A phenylalanine in a Phe-Pro-Phe loop marks the binding site on this target, a bacterial DUF1788 domain-containing protein. Nearby helices contribute several leucines along with polar and charged residues. The starting design is a helical minibinder of 63 residues.

Target sequence: MGWLEVMRKLEDKVTATLRGHYHPLDGVPFFRVQYPPQQEHKALLEFRSLAQRLRQAGWHVESISLTEVLRETLIEMLNCPPKKLRERLEELETERERHELQTMLSEHLPERLAEKLFEKLGELPQNSIIILLRTGALFPFVRPSALLSRLEGRINCIVILAYPGMTLGELLEAPPASLHSGYYRGETICWE

Starting binder sequence: SEEEKAIKKGVKKYLERKGKSEKEIKRITSMSLDDLYKYYLQLSKKDKEKFEKGVTIPLAQLN

Predicted starting complex, target first:
């Protein structure tokens, strides 16, 4: 299935959901688009084009790069100016007290990333469409399925997850029992 | 992807600091991210923290 068909199918499902004509699996409007990592550049262009089409149709659409969420979170945690982040990270890598940094990041970064994303999502208009890009930035702190599970029932937005292949661990680590226990992971549309 | 490359760059540095051989480093950095996540899950708490730091820095430096 090529990009034209993937994006057409995705757009149709998203639009039908917003208009009340489609009920996503278990009533959670989360859509995962899975593609080979080699397609990442094309995927980013395709998601940008989709966002433009949805905006032209009158919907509120936000594209959120998870690499930017990571950077913003680290800026807050390290209490540094944005332009100083690279320098600060290099200093912390070489500091004698590296264990304390490692412990702080391990203990707080996963929750701080999720909280930053919640803040961005919680302020959006009803029926907004959220496109999450560059989900590799969550590795290994926050699994995409865990993030989506935490969003379930807390927001009234459509979430589109750009997922570069089967290489992000979580999808292959998801046990069948979690799928049978009613734990929801959203709908998947595969590029192939 | 850029994220996978950054992750593996950080993992390579972590493994070098642990004193792993070139052969072992090549084996681990050639894993899929799924297998790499399984490798990460088996690490001690202290090693998980070092692994996490090693990955976070190059990820935060992506454009």
């Amino acid at each position: 299935m090529g990009w034209l068909e993937v994006m057409r199918k995705l757009e149709d499902k998203v639009t039908a959901t917003l208009r009340g004509h489609y009920h996503p699996l278990d009533g959670v409007p989360f859509f995962r688009v899975q593609y080979p990592p080699q397609q990442e550049h094309k995927a980013l262009l395709e998601f940008r084009s989709l966002a433009q089409r949805l905006r032209q149709a009158g919907w509120h659409v936000e594209s959120i790069s998870l690499t930017e969420v990571l950077r913003e979170t680290l800026i807050e945690m390290l209490n540094c100016p944005p332009k100083k982040l690279r320098e600060r990270l290099e200093e912390l890598e070489t500091e004698r007290e590296r264990h304390e940094l490692q412990t702080m990041l391990s203990e707080h970064l996963p929750e701080r990333l999720a909280e930053k994303l919640f803040e961005k999502l919680g302020e959006l208009p009803q029926n907004s469409i959220i496109i999450l890009l560059r989900t590799g930035a969550l590795f290994p702190f926050v699994r995409p399925s865990a993030l989506l599970s935490r969003l379930e029932g807390r927001i009234n937005c459509i979430v589109i997850l750009a997922y570069p292949g089967m290489t992000l661990g979580e999808l292959l680590e998801a046990p069948p029992a979690s799928l049978h226990s009613g734990y929801y992971r959203g709908e998947t549309i595969c590029w192939e | 992807s850029e994220e996978e490359k950054a992750i593996k760059k950080g993992v390579k540095k972590y493994l070098e600091r642990k004193g792993k051989s070139e052969k072992e480093i090549k084996r681990i950095t050639s894993m899929s991210l799924d297998d790499l996540y399984k490798y990460y899950l088996q690490l001690s708490k202290k090693d998980k923290e070092k692994f996490e730091k090693g990955v976070t820095i190059p990820l935060a430096q992506l454009n």

All structures and outcomes here are computed predictions, plausible but untested by experiment.

## Round 1: E49D

E49, in binder helix 4, hydrogen-bonds to target T103 and rests against T103 and S106. After E49D, the binder is predicted to lose affinity relative to the running best, so the starting design stays.

The variant cannot be placed reliably on the target. Aspartate keeps the charge but is one methylene shorter, so it may fail to reach T103.

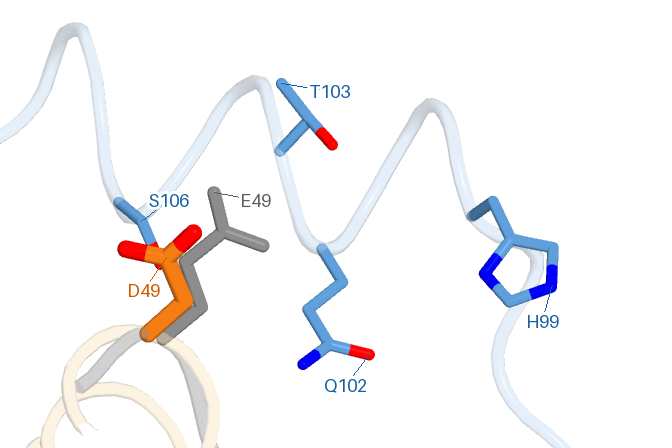
E49D near target H99, Q102, T103 and S106, with the old side chain gray, the new one orange and target residues blue. In every panel, a dashed line is a polar contact in that particular model; the discussion ignores those that don't recur across predictions.

## Round 2: T56I

T56, also in helix 4, contacts target L74. Versus the running best, the T56I variant is predicted to be the stronger binder, and it is carried forward.

I56 touches both L74 and F141 of the target, and binder K45 gains a salt bridge to target E107. Trading a hydroxyl for more hydrocarbon probably suits the nonpolar surroundings of position 56.

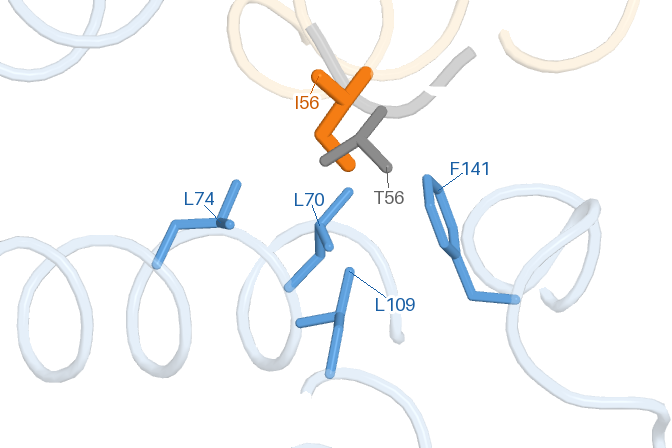
T56I among target L70, L74, L109 and F141.

## Round 3: D34E

D34, in binder helix 3, only grazes target M166. The D34E variant shows essentially unchanged predicted binding and is not kept.

E34 finds no lasting partner on the target, which may be why its extra length adds nothing.

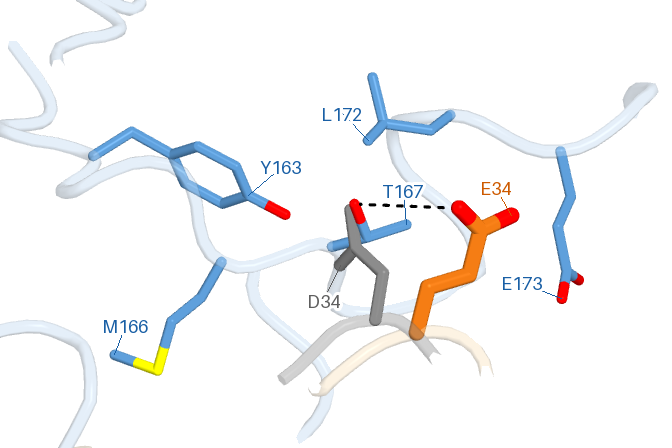
D34E with target Y163, M166, T167, L172 and E173.

## Round 4: D34I and A60V

Binder D34 lightly brushes target M166, while A60 in helix 4 makes a backbone hydrogen bond to target R71. With D34I and A60V, predicted affinity falls sharply, and the pair is dropped.

I34 meets target T167 and L171, and V60 adds target L70 and L85 while keeping the hydrogen bond. Binder I56 gains target L89, but binder K53 loses target L92. These mostly added contacts do not explain the loss, and this round cannot assign it to either mutation.

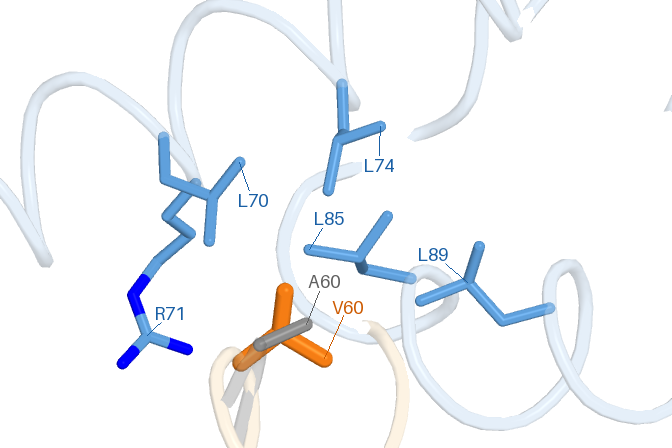
A60V beside target L70, R71, L74, L85 and L89.

## Round 5: Y37W

Y37, in binder helix 3, lies against target F139 and P140. Y37W is expected to leave the binder about as potent as the running best, so tyrosine stays.

W37 keeps both contacts and adds target R143 and L172, while binder D34 forms a salt bridge with R143. Either aromatic ring seems sufficient to cover the loop.

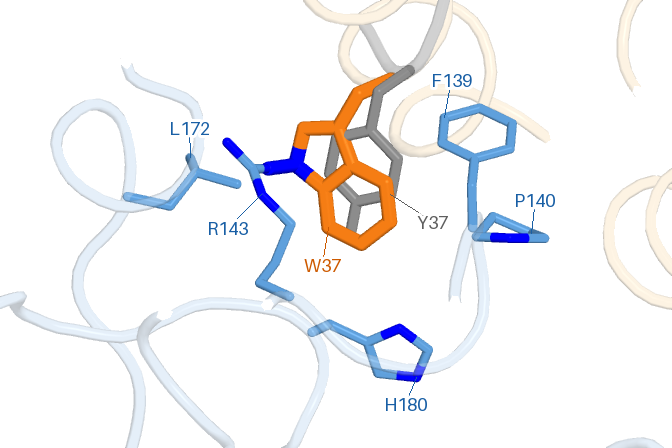
Y37W with target F139, P140, R143 and L172.

## Round 6: D34E and K53L

Binder D34 skims target M166, and K53 in helix 4 lies along target L92 and E93. Modelling places the D34E and K53L variant above the running best, and both mutations are carried forward.

L53 retains those neighbours and adds target Q102. E34 touches target T167 and L168, and I56 reaches target L89. Since D34E alone is neutral in round 3, K53L probably supplies the gain, perhaps because leucine fits against L92 without bringing a charge to be buried.

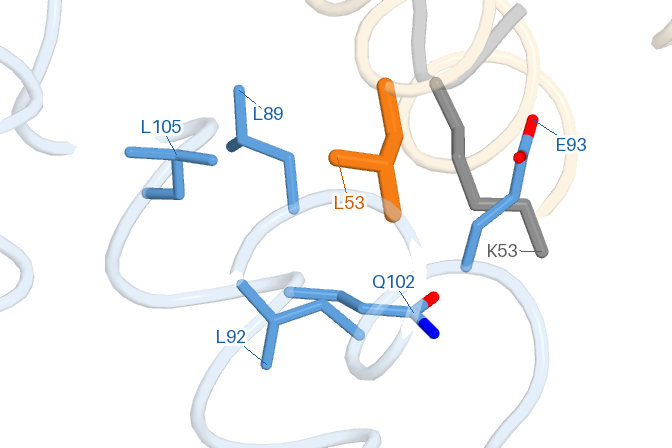
K53L among target L89, L92, E93, Q102 and L105.

## Round 7: L59F

L59, in binder helix 4, sits against target L70 and A137. After L59F, the binder shows a large loss in predicted affinity, and leucine is retained.

F59 adds target G136, and binder L33 gains target L168. However, binder E3 parts from target T67, and binder L36 from target F139. The ring may be too bulky here, unsettling contacts on other helices.

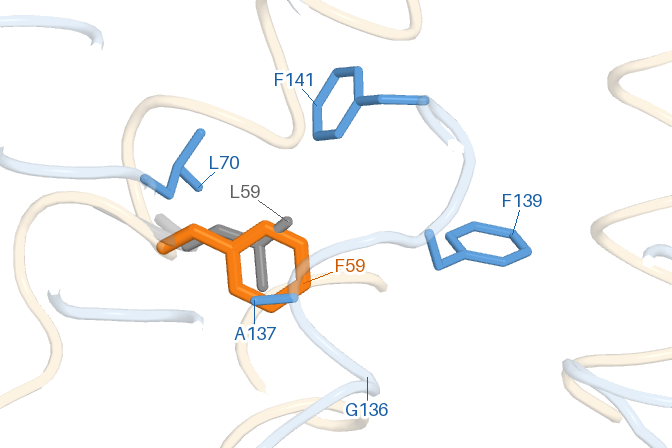
L59F beside target L70, G136, A137, F139 and F141.

## Round 8: I56M

Binder I56 now contacts target L74, L89, L105, L109 and F141. The I56M variant is modelled as the stronger binder and becomes the running best.

M56 keeps all of these but L109. Around it, binder L53 gains target L89, while binder V55 and L59 gain target P140 and F141, respectively. Flexible, unbranched methionine may let the whole helix settle more closely.

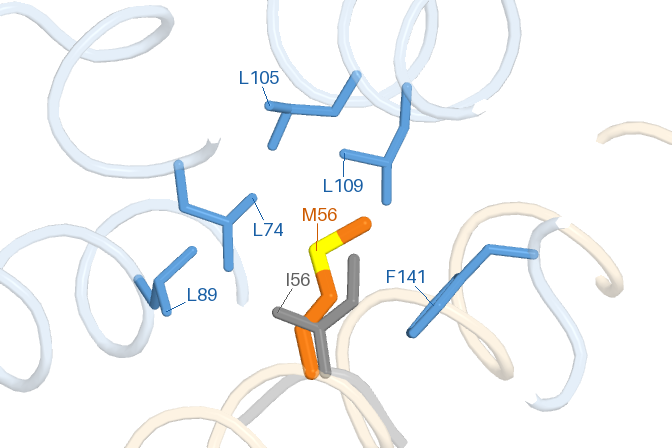
I56M surrounded by target L74, L89, L105, L109 and F141.

## Round 9: E52N and M56F

E52, in binder helix 4, hydrogen-bonds to target S106 and touches F141, while M56 lies among target L74, L89, L105 and F141. The E52N and M56F variant shows much poorer predicted binding and is set aside.

N52 preserves both contacts. F56 exchanges target L89 for L109, and binder L53 also loses L89. Binder K13 gains a salt bridge to target E93, but binder E49 approaches the like-charged target E107. A rigid ring may fit the pocket poorly, although the lost charge at position 52 could also matter.

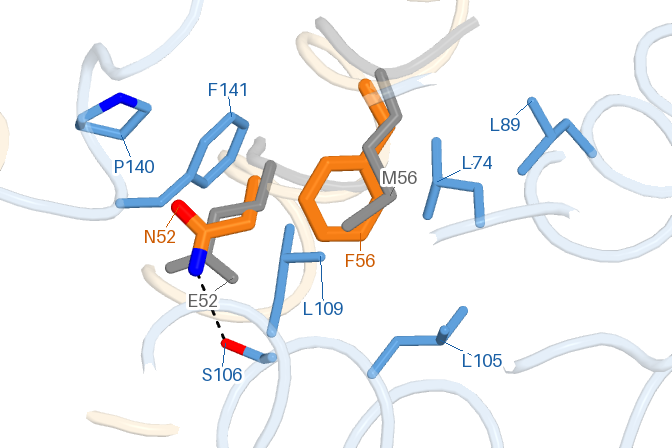
M56F and E52N with target L74, L89, L105, S106, L109 and F141.

## Round 10: E34D

Binder E34 rests on target T167. With the reversion E34D, computed affinity stays about where it was, and the running best keeps glutamate.

D34 touches target L168 instead. The two acids appear interchangeable, which supports crediting K53L in round 6.

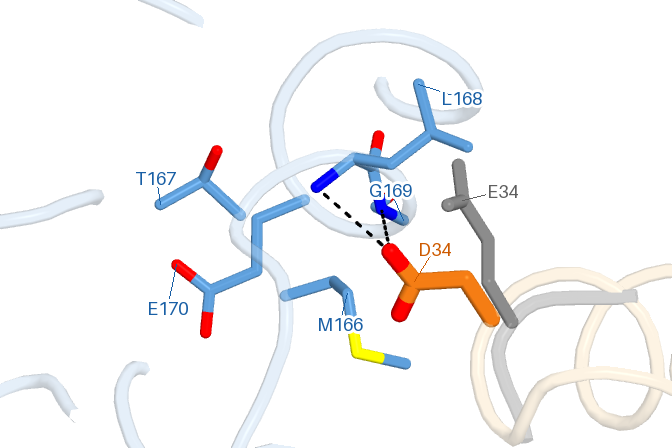
E34D near target M166, T167 and L168.

## Round 11: E34L and A60L

Binder E34 contacts target T167, and the backbone of A60 bonds to target R71. E34L and A60L together are predicted to render the binder far less potent, and neither is kept.

The binder shifts on the target, bringing L34 to target E93 and F141 and L60 to target F139. Binder E3, F51 and L53 lose target T67, F139 and L89, respectively. Leucine may crowd position 60, or the new nonpolar surface at 34 may favor another placement; the effects cannot be separated.

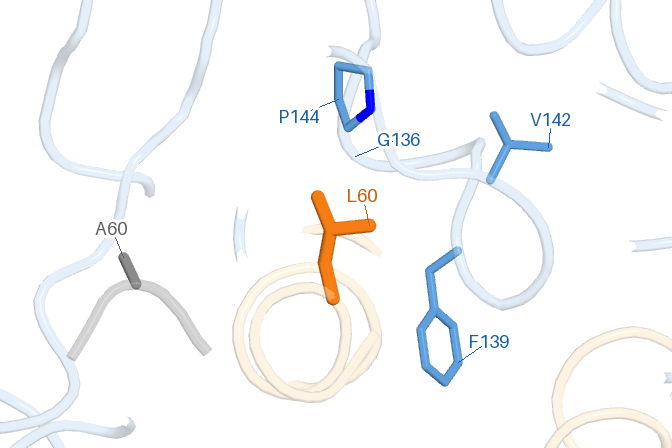
A60L near target G136, F139, V142 and P144, with the old binder overlaid on the new pose.

## Round 12: M56Q and I57V

Binder M56 occupies the pocket of target L74, L89, L105 and F141, and its neighbour I57 touches target L89, E90 and E93. Prediction places the M56Q and I57V variant far below the running best, which stands.

No dependable bound arrangement emerges. A polar amide in a nonpolar pocket is a plausible cause, but shortening position 57 may contribute.

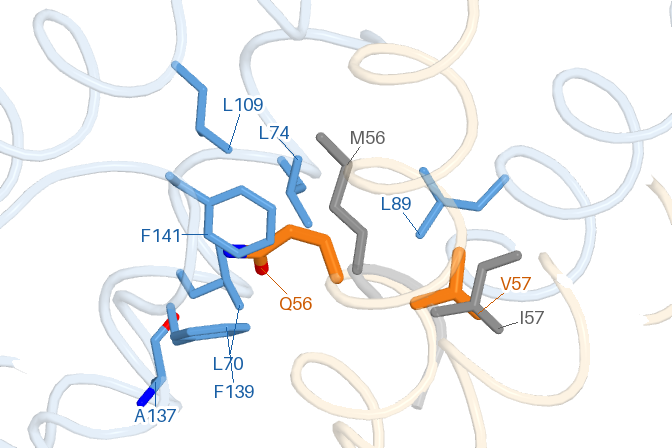
M56Q and I57V overlaid on the earlier design's pose, with target L70, L74, L89, L109 and F141.

## Round 13: R17M

R17, in binder helix 1, lies against target E93 and forms a salt bridge with it. After R17M, the binder is expected to show near parity in affinity with the running best, so arginine remains.

M17 still touches E93, and binder K13 takes up a salt bridge to it, which may compensate.

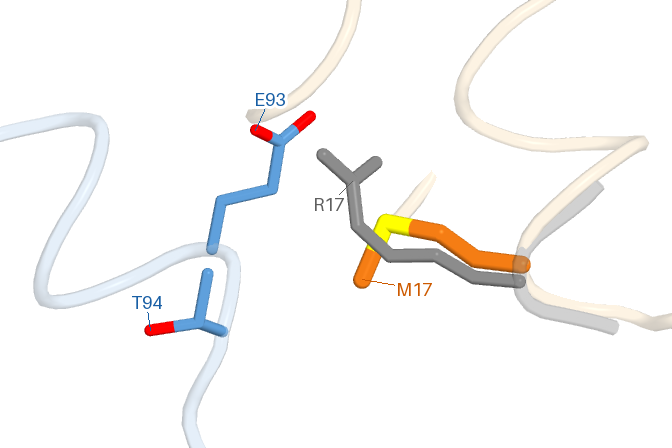
R17M beside target E93 and T94.

## Round 14: A60V

Binder A60 engages target R71 through its backbone. Versus the running best, the A60V variant is predicted to be about as good a binder, and it is not adopted.

V60 keeps that bond and contacts target L70, R71, L85 and L89. Binder E52 settles against target S106, while binder E3 loses target T67, so gains and losses may cancel. This tolerance casts suspicion on D34I in round 4, although the surrounding sequence has since changed.

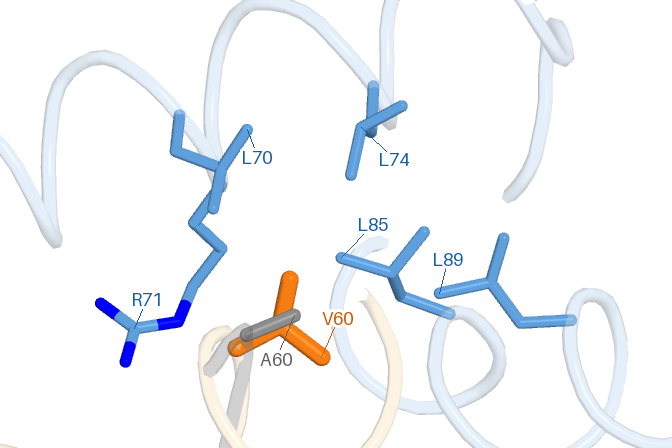
A60V among target L70, R71, L74, L85 and L89.

## Round 15: L33A

L33, in binder helix 3, makes only glancing contact with target F139 and T167. The L33A variant shows practically unchanged predicted binding and is not kept.

A33 touches target M166. The leucine side chain apparently contributes little to the interface.

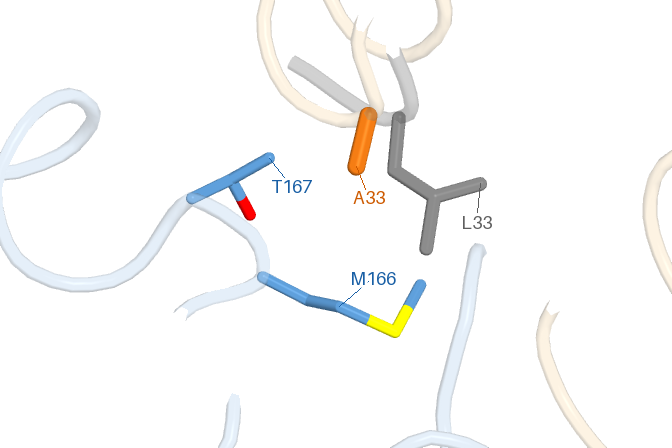
L33A near target M166 and T167.

## The final design and what the target favors

The overall best is the design from round 8, which carries D34E, K53L and T56M relative to the start. It is predicted to bind far better than the starting design, and its interface is modelled with confidence.

Final binder sequence: SEEEKAIKKGVKKYLERKGKSEKEIKRITSMSLEDLYKYYLQLSKKDKEKFELGVMIPLAQLN

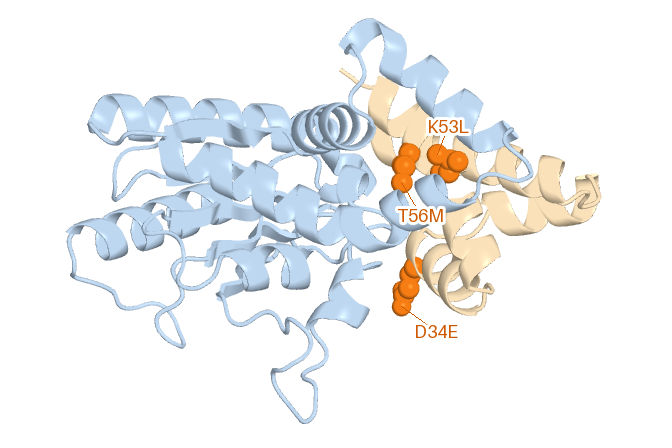
The final complex, with the target pale blue, the binder pale orange and side chains that differ from the start as orange spheres.

The predictions favor a binder whose helix 4 presents aliphatic side chains to the target's leucines and F141. At position 56, methionine is preferred to isoleucine, and isoleucine to threonine, with leucine favored at 53 and 59. Binder Y37, Y40 and F51 cover target F139 and P140, and tryptophan serves about equally at 37. At the polar edge, glutamate at 49 reaches target T103 and is preferred to aspartate.

Binder position 34 accepts either acid, and positions 17, 33 and 60 tolerate methionine, alanine and valine, respectively. The predictions disfavor phenylalanine at 59. Less certainly, because each appears only in a double mutant, they also disfavor phenylalanine or glutamine at 56, isoleucine or leucine at 34, and leucine at 60. Added contacts alone do not ensure better predicted binding; the favored side chains appear to be those that fit without displacing their neighbours.